# Exploring a nanobody's interface with a phage head decoration protein

The target was bacteriophage lambda head decoration protein D from Cetobacterium, possibly a single domain of it.

Target sequence: MKKTEIKTKVLVAGNDITPTTYKMPCTAGEYKSGTIVEWDTSTKKMKPATAAANMFGIIVEDITVGENGMALVYVTGRFDFTECIIPTVHGESKLDYQIKGKEIGIFFAE

Starting nanobody, numbered sequentially rather than by an antibody scheme: QVQLQESGGGLVQPGGSLRLSCAASGTNLDRGPSGWYRQAPGKERELVASIDYYGDTKYAESVEGRFTISRDNVKNTLYLQMNSLKPEDTAMYYCRDDRFDSWGQGTQVTVSS

Predicted starting complex, target first:
């Protein structure tokens, strides 16, 4: 039996839904893997999400984005919510993101 | 599982100080908003102070200037420094992790002469 090896916590939480990524323009700044982002129609760039209802996707890897820079964003897949970052949104929880995620093909493991 | 454990409450005279602690496990408090709430008997639970991923804070008007929220990311612990305590601060104080809508069991703060 295998023994149960030490597992590391990782953002992608399963293979039952293949993760798909888009390369998206982002507001300048530092982004950590797992940051939930939304599309800002006024700047035409991604930014950290301000509400679960606006979720577009999840930042793939740690990256510092300069002016006019791009980042990879998961747009579908199954992810570990404990690894996700919600920088400023308050009063919302995992369930709010699960409801939106069902609409756009983003699913959260336990 | 997410677990939050508050401590540091007690009985104190008006004008005194207390420091509340909230130790978290099963989550990292630094990945999203967290905060302190309080509930006096017969009243609704109200936000006292919150802190977000960037460290930006908000306070209820009734405590601003007297209470300070902070977070130790190494110890994964949320704090509330309460100075100049008044009888109206008497309540059960709760820690919350917003991402998981998780609450601790609470710690009682009683301010009386």
């Amino acid at each position: 039996m295998k023994k149960t090896e030490i597992k590391t916590k990782v953002l992608v939480a399963g293979n039952d839904i293949t993760p798909t990524t888009y390369k998206m323009p982002c507001t300048a700044g530092e982004y950590k893997s797992g940051t939930i982002v939304e599309w800002d129609t006024s700047t035409k760039k991604m930014k950290p999400a301000t509400a679960a209802a606006n979720m577009f996707g999840i930042i793939v890897e740690d990256i510092t984005v300069g002016e006019n820079g791009m980042a990879l964003v998961y747009v579908t897949g199954r992810f570990d919510f404990t690894e996700c970052i919600i920088p400023t949104v308050h009063g919302e929880s995992k369930l709010d993101y699960q409801i939106k995620g069902k609409e756009i093909g983003i699913f959260f493991a336990e | 599982q997410v677990q939050l454990q508050e401590s540091g409450g007690g009985l104190v005279q008006p004008g005194g100080s207390l420091r509340l602690s909230c130790a978290a496990s099963g989550t990292n408090l630094d990945r999203g908003p967290s905060g302190w709430y309080r509930q006096a008997p017969g009243k609704e639970r109200e936000l006292v102070a919150s802190i977000d991923y960037y460290g930006d804070t908000k306070y209820a008007e009734s405590v601003e200037g007297r209470f300070t929220i902070s977070r130790d990311n190494v110890k994964n612990t949320l704090y509330l420094q309460m100075n100049s305590l008044k009888p109206e601060d008497t309540a059960m104080y709760y820690c919350r992790d917003d991402r998981f809508d998780s609450w601790g069991q609470g710690t009682q703060v009683t301010v009386s002469s």

All structures and binding effects here were computed, not measured, and the predictions could be mistaken.

1. The first mutant had leucine in place of the nanobody's Tyr53, and predicted binding was far weaker. In CDR2, the tyrosine lay against the target's Ile85 and Pro87 and made a backbone-to-backbone hydrogen bond with Pro87. Leucine kept all of this, so the contacts did not explain the loss. A flat ring may cover this nonpolar patch better than a branched side chain.

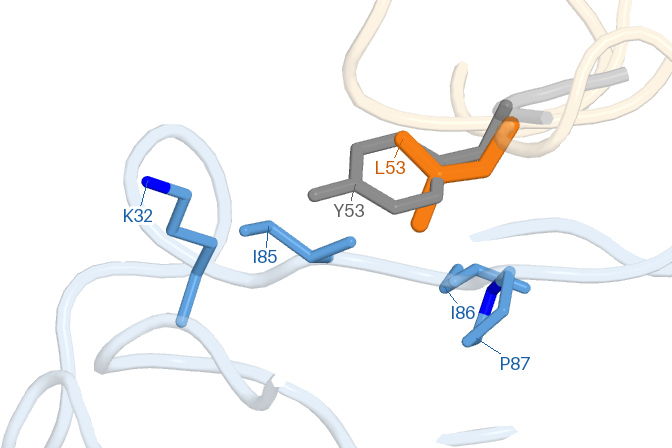
Leucine in place of Tyr53 near the target's Ile85 and Pro87, with the old side chain gray, the new one orange and target residues blue. Throughout, dashed lines are the polar contacts of just the one model drawn; the description keeps to bonds found in a majority of the models.

2. With tyrosine in place of the nanobody's Arg31, arginine in place of Tyr53 and aspartate in place of Phe100, the predicted loss was large. No reliable binding position emerged. Arg31, in CDR1, had formed a salt bridge with the target's Glu83, and Phe100, in CDR3, had rested on its Phe81 and Thr82. Swapping interface rings for charged groups may have been costly, but the replacements could not be judged separately.

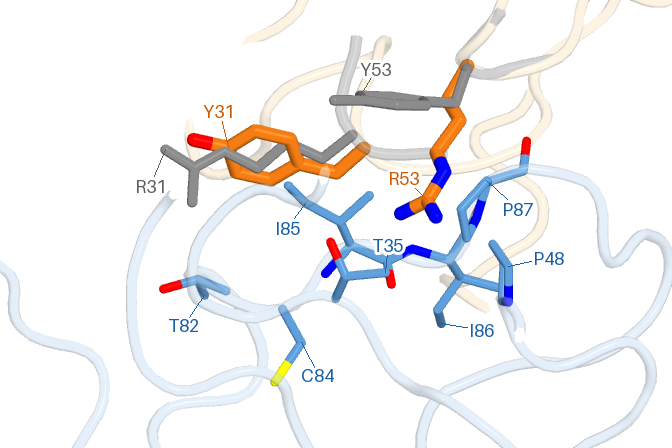
Tyrosine in place of Arg31 and arginine in place of Tyr53, overlaid on the earlier pose near the target's Thr82, Ile85 and Pro87.

3. Proline in place of the nanobody's Tyr53, together with valine in place of Phe100, made binding much less likely, by the model. This mutant could not be placed with confidence either. Both replacements shrank aromatic side chains that had covered target surface, and proline also restricts the backbone. Either could have contributed.

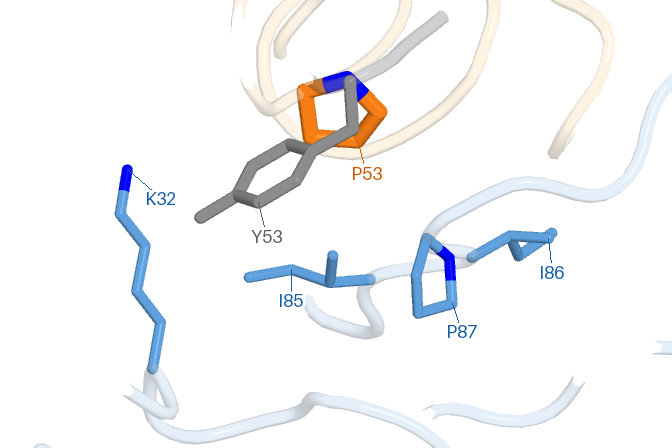
Proline in place of Tyr53, with the target's Lys32, Ile85, Ile86 and Pro87.

4. Valine in place of the nanobody's Pro33 and phenylalanine in place of Tyr53 gave a predicted gain. In CDR1, proline had touched the target's Val89 and His90, whereas valine met Thr88 and His90. Phenylalanine preserved the ring and the contacts at position 53. The shift toward Thr88 was a plausible benefit, though this pair alone could not establish it. The mutant became the incumbent, the design to beat.

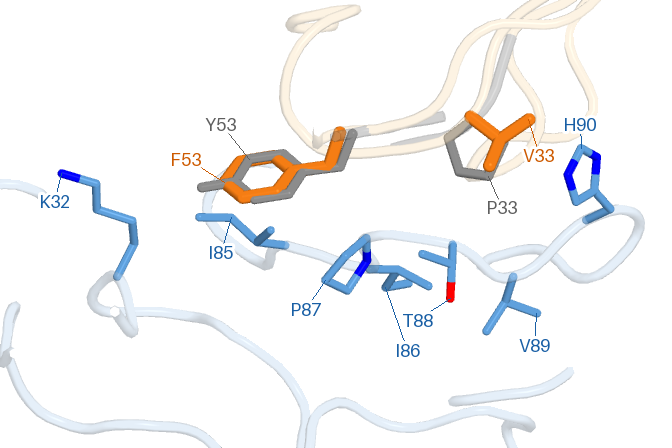
Valine in place of Pro33 and phenylalanine in place of Tyr53, along the target's Ile85 to His90.

5. Serine in place of the nanobody's Asp52 was far inferior by the score. The CDR2 aspartate had sat against the target's Thr88, while the shorter serine only grazed Pro87. The binder's Thr27 gained a hydrogen bond to the target backbone, but Arg31, Asp98 and Arg99 lost bonds there. This suggested that Asp52 helped seat the wider interface.

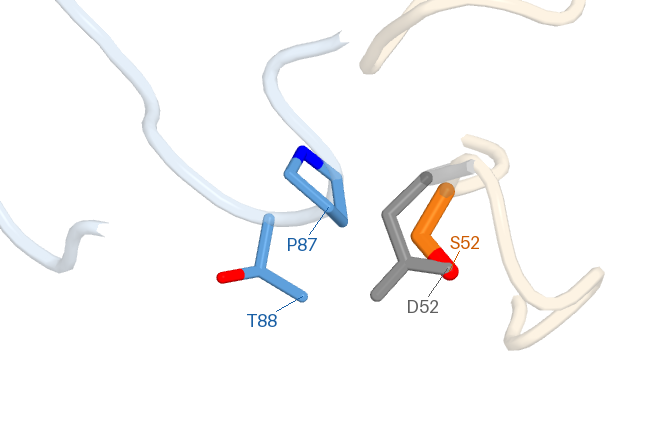
Serine in place of Asp52 beside the target's Pro87 and Thr88.

6. Putting tyrosine back in place of the nanobody's Phe53 made predicted binding stronger. Both rings had the same contacts with the target's Ile85 and Pro87, leaving the hydroxyl's advantage unexplained. Elsewhere, the binder's Thr27 engaged the target's Thr82, while Arg31 and Arg99 gave up some bonds to the target backbone. This new incumbent differed from the start only by Val33, so valine could now be credited with a gain of its own.

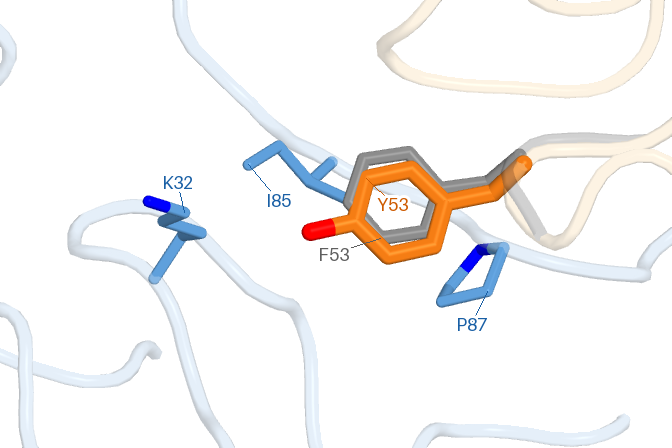
Tyrosine in place of Phe53, with the target's Lys32, Ile85 and Pro87.

7. The next mutant combined leucine in place of the nanobody's Arg31, proline in place of Val33 and phenylalanine in place of Tyr54, for a large predicted loss. Leucine kept contact with the target's Ile85 but lost Glu83 and the bond to Thr82. Proline moved from the target's Thr88 and His90 to Ile86 and Val89, while phenylalanine added Pro48 to the existing Pro87 and Thr88 contacts. Undoing the helpful valine probably accounted for part of the drop.

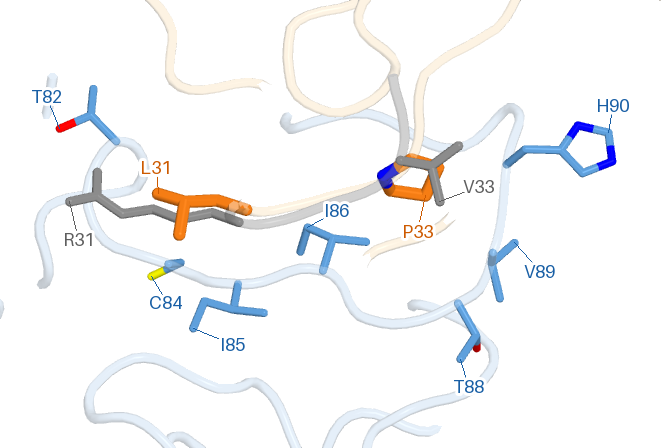
Leucine in place of Arg31 and proline in place of Val33, near the target's Ile85, Thr88 and His90.

8. Glutamate in place of the nanobody's Lys58 left predicted binding about the same. Either side chain only brushed the target's His90, and such a peripheral CDR2 position would be expected to tolerate a charge reversal. The binder's Arg31 and Arg99 regained hydrogen bonds as Thr27 lost its hold, with no clear net effect. The incumbent stayed.

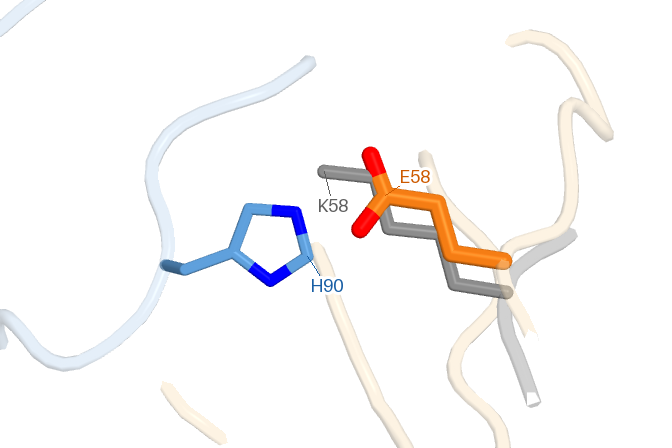
Glutamate in place of Lys58 near the target's His90.

9. With isoleucine in place of the nanobody's Asp52, binding was much less likely, by the model. Isoleucine still touched the target's Thr88, but the binder's Arg31 drew near the like-charged target Lys9, and hydrogen bonds were reshuffled, with Thr27 and Arg31 both losing theirs to the target's Thr82. Taken with the serine result, this suggested that aspartate's charge or shape mattered beyond simply reaching Thr88.

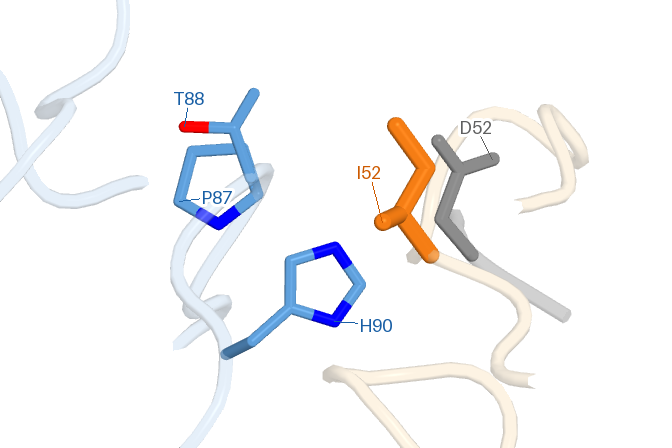
Isoleucine in place of Asp52, with the target's Pro87, Thr88 and His90.

10. Serine in place of the nanobody's Asp30, tyrosine in place of Arg31 and glutamate in place of Lys58 together proved superior by the score. Tyrosine gave up the salt bridge and the bond to the target's Thr82, yet still lay against Glu83 and Ile85 and kept the backbone bond with Ile86. Position 30 had no lasting contact before or after, and the binder's Arg99 regained bonds to the target's Phe81 and Thr82. Since Glu58 alone had been neutral, the CDR1 pair was the likelier source of the gain, perhaps through a ring covering Ile85. All three replacements entered the incumbent.

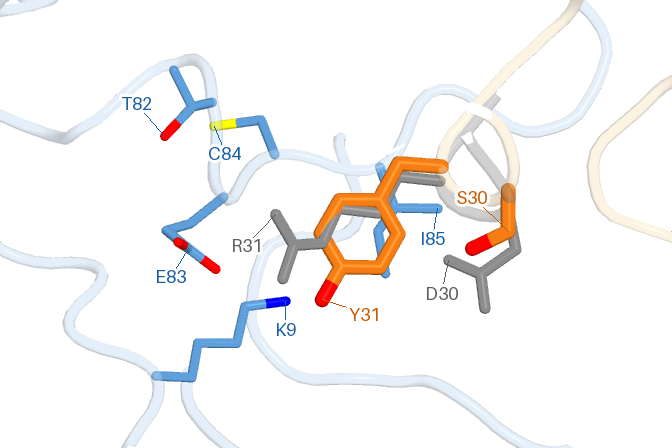
Tyrosine in place of Arg31 and serine in place of Asp30, near the target's Lys9, Glu83 and Ile85.

11. Predicted binding fell sharply with tryptophan in place of the nanobody's Tyr54 and arginine in place of Asp98. The model found no dependable arrangement for the complex. Tyr54 had leaned on the target's Pro87 and Thr88, and Asp98, in CDR3, had hydrogen bonded to the backbone of its Gly91. A bulkier ring or a longer, oppositely charged side chain could have disrupted either site.

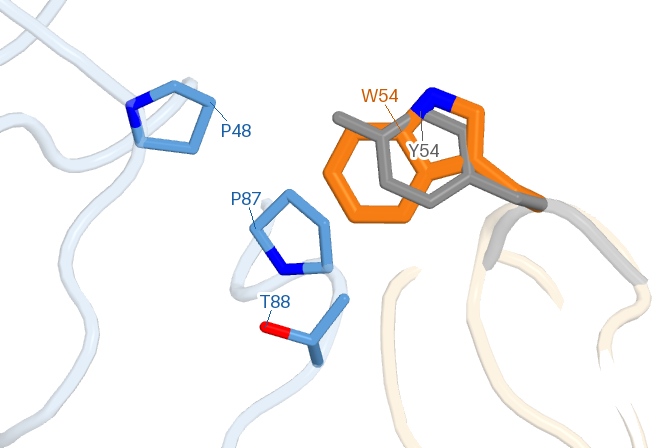
Tryptophan in place of Tyr54, overlaid on the earlier pose near the target's Pro48, Pro87 and Thr88.

12. Glutamine in place of the nanobody's Gly26, methionine in place of Tyr31 and isoleucine in place of Tyr53 brought a large predicted loss. Position 26, in CDR1, lost only a faint touch on the target's Thr82, and the other two positions kept their partners. The contacts thus explained little, though the result fitted a preference for rings along the target's Ile85.

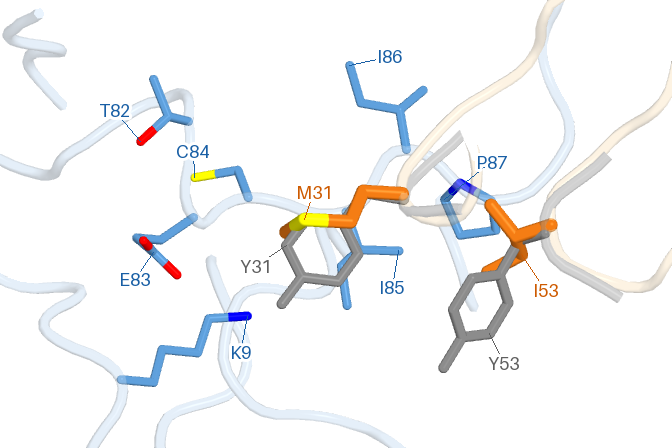
Methionine in place of Tyr31 and isoleucine in place of Tyr53, beside the target's Glu83, Ile85 and Pro87.

13. A mutant carrying valine in place of the nanobody's Tyr31, aspartate in place of Gly32 and arginine in place of Phe100 was far inferior by the score. Its placement was uncertain. Gly32 had skimmed the target's Ile86 and Pro87, a nonpolar spot that may leave little room for a carboxylate. The loss of interface rings at positions 31 and 100 was an equally plausible cause.

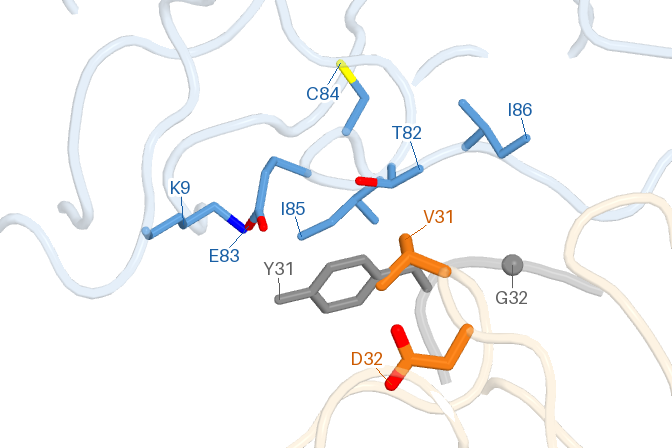
Valine in place of Tyr31 and aspartate in place of Gly32, near the target's Glu83, Ile85 and Ile86.

14. Leucine in place of the nanobody's Gly26, threonine in place of Val33 and tyrosine in place of Asp101 made predicted binding much weaker. Leucine stayed marginal, and the CDR3 tyrosine made fuller contact with the target's Ser93. Threonine, shaped like valine but polar, kept the target's His90 and lost Thr88. The binder's Asp52 also left Thr88, while Tyr53 and Asp98 lost their bonds to the target backbone. New contacts apparently could not offset this loosening, whichever replacement caused it.

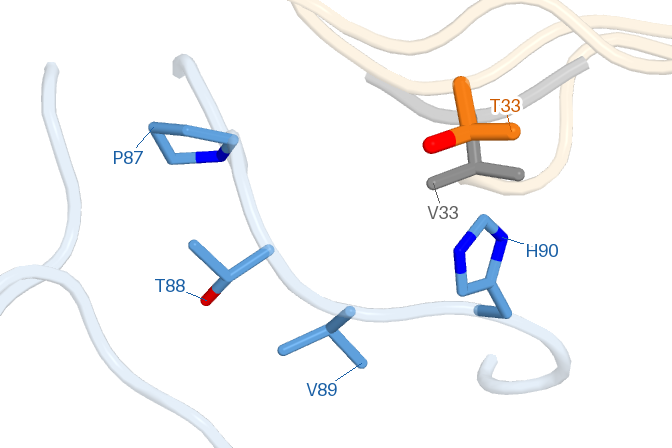
Threonine in place of Val33, with the target's Pro87 to His90.

15. Arginine in place of the nanobody's Tyr31, proline in place of Val33 and phenylalanine in place of Tyr53 left it far less likely to bind, by the model. The salt bridge to the target's Glu83 returned, proline traded Thr88 for Ile86 and Val89, and phenylalanine kept the tyrosine's contacts. The binder's Ser50, Tyr54 and Glu58 even gained contacts. However, each replacement reversed part of an earlier gain, and the added interactions did not compensate.

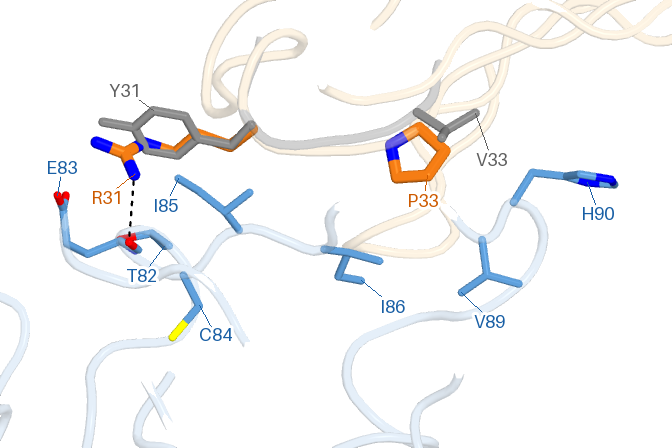
Arginine in place of Tyr31 and proline in place of Val33, near the target's Glu83, Ile86, Val89 and His90.

16. A large predicted loss followed tyrosine in place of the nanobody's Gly26, phenylalanine in place of Tyr31 and proline in place of Gly32. No trustworthy complex was obtained. Glycine allows backbone shapes that other residues resist, so replacing two may have distorted CDR1, where position 31 had bonded to the target's Ile86. Phenylalanine's own effect remained unknown.

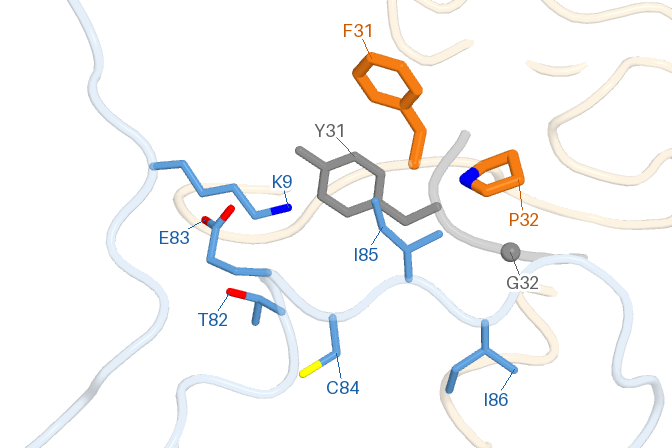
Phenylalanine in place of Tyr31 and proline in place of Gly32, overlaid on the earlier pose near the target's Glu83, Ile85 and Ile86.

17. Lysine in place of the nanobody's Arg99 was far inferior by the score. This CDR3 arginine hydrogen bonded to the backbone of the target's Phe81, Thr82 and Cys84, lay against Phe81 and Ile86, and made a backbone-to-backbone bond with Lys94. Lysine retained every partner, so the contacts alone gave no explanation. Arginine's broad, flat guanidinium group may meet several backbone carbonyls with better geometry than lysine's compact amine.

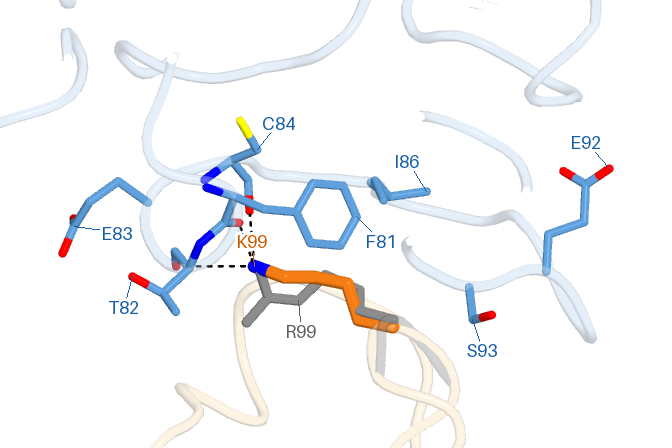
Lysine in place of Arg99, with the target's Phe81, Thr82, Cys84 and Ile86.

18. With proline in place of the nanobody's Gly26, isoleucine in place of Tyr53 and proline in place of Asp101, predicted binding was far weaker. The model could not settle where this mutant sat. Positions 26 and 101 had made little contact, but prolines could have reshaped their loops, and the ring over the target's Ile85 and Pro87 was gone as well.

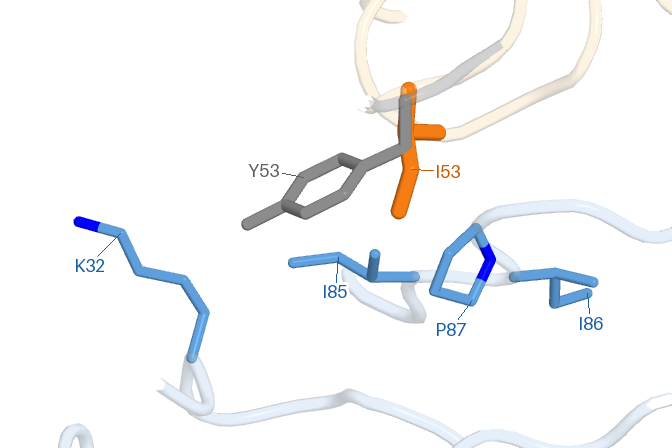
Isoleucine in place of Tyr53, overlaid on the earlier pose near the target's Ile85, Ile86 and Pro87.

19. Tryptophan in place of the nanobody's Tyr54, this time alone, gave a predicted loss. The larger ring kept the target's Pro87 but lost Thr88, suggesting a poorer fit. The drop was milder than in mutant 11, so Arg98 had probably added to the damage there.

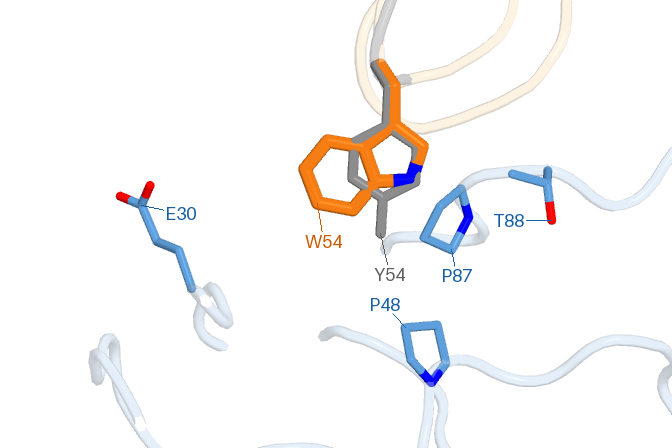
Tryptophan in place of Tyr54, with the target's Glu30, Pro48, Pro87 and Thr88.

The best design overall was mutant 10, which carried Ser30, Tyr31, Val33 and Glu58. Its modelled interface was confident, and its predicted binding was far stronger than the starting nanobody's.

Final sequence: QVQLQESGGGLVQPGGSLRLSCAASGTNLSYGVSGWYRQAPGKERELVASIDYYGDTEYAESVEGRFTISRDNVKNTLYLQMNSLKPEDTAMYYCRDDRFDSWGQGTQVTVSS

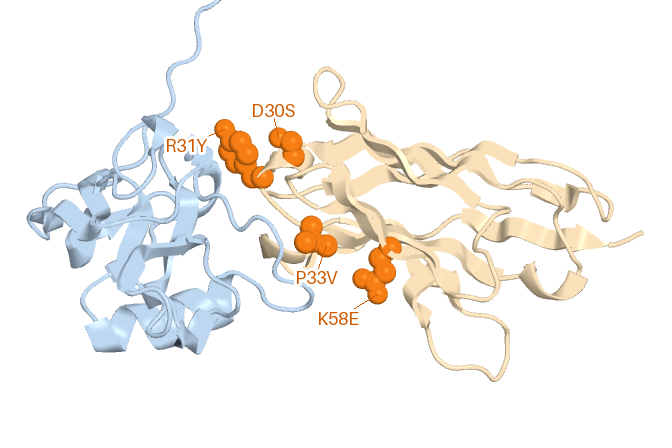
The final complex, with the target pale blue, the nanobody pale orange and the side chains that differ from the start as orange spheres.

The predictions favored a binder that followed the target from Phe81 to Lys94, combining side-chain packing with hydrogen bonds to the target backbone. Along the target's Glu83, Ile85 and Pro87, they favored tyrosines at binder positions 31 and 53, although Tyr31 was never isolated and Tyr53 had the firmer evidence. Around the target's Thr88, they preferred a small nonpolar valine at 33, aspartate at 52 and tyrosine at 54. In CDR3, they favored Arg99 against the backbone of the target's Phe81, Thr82 and Cys84. Its neighbors Asp98 and Phe100 met the target's Gly91 and Phe81 respectively, but were only replaced in combinations. Binder position 58 accepted either charge.

By the model, the things to avoid were losing the ring at binder position 53, serine or isoleucine at 52, tryptophan at 54, proline at 33 and lysine at 99. Every combination that replaced Gly26 or Gly32 also fared badly. The salt bridge to the target's Glu83 appeared dispensable, and keeping the same contact partners was no guarantee of keeping predicted binding.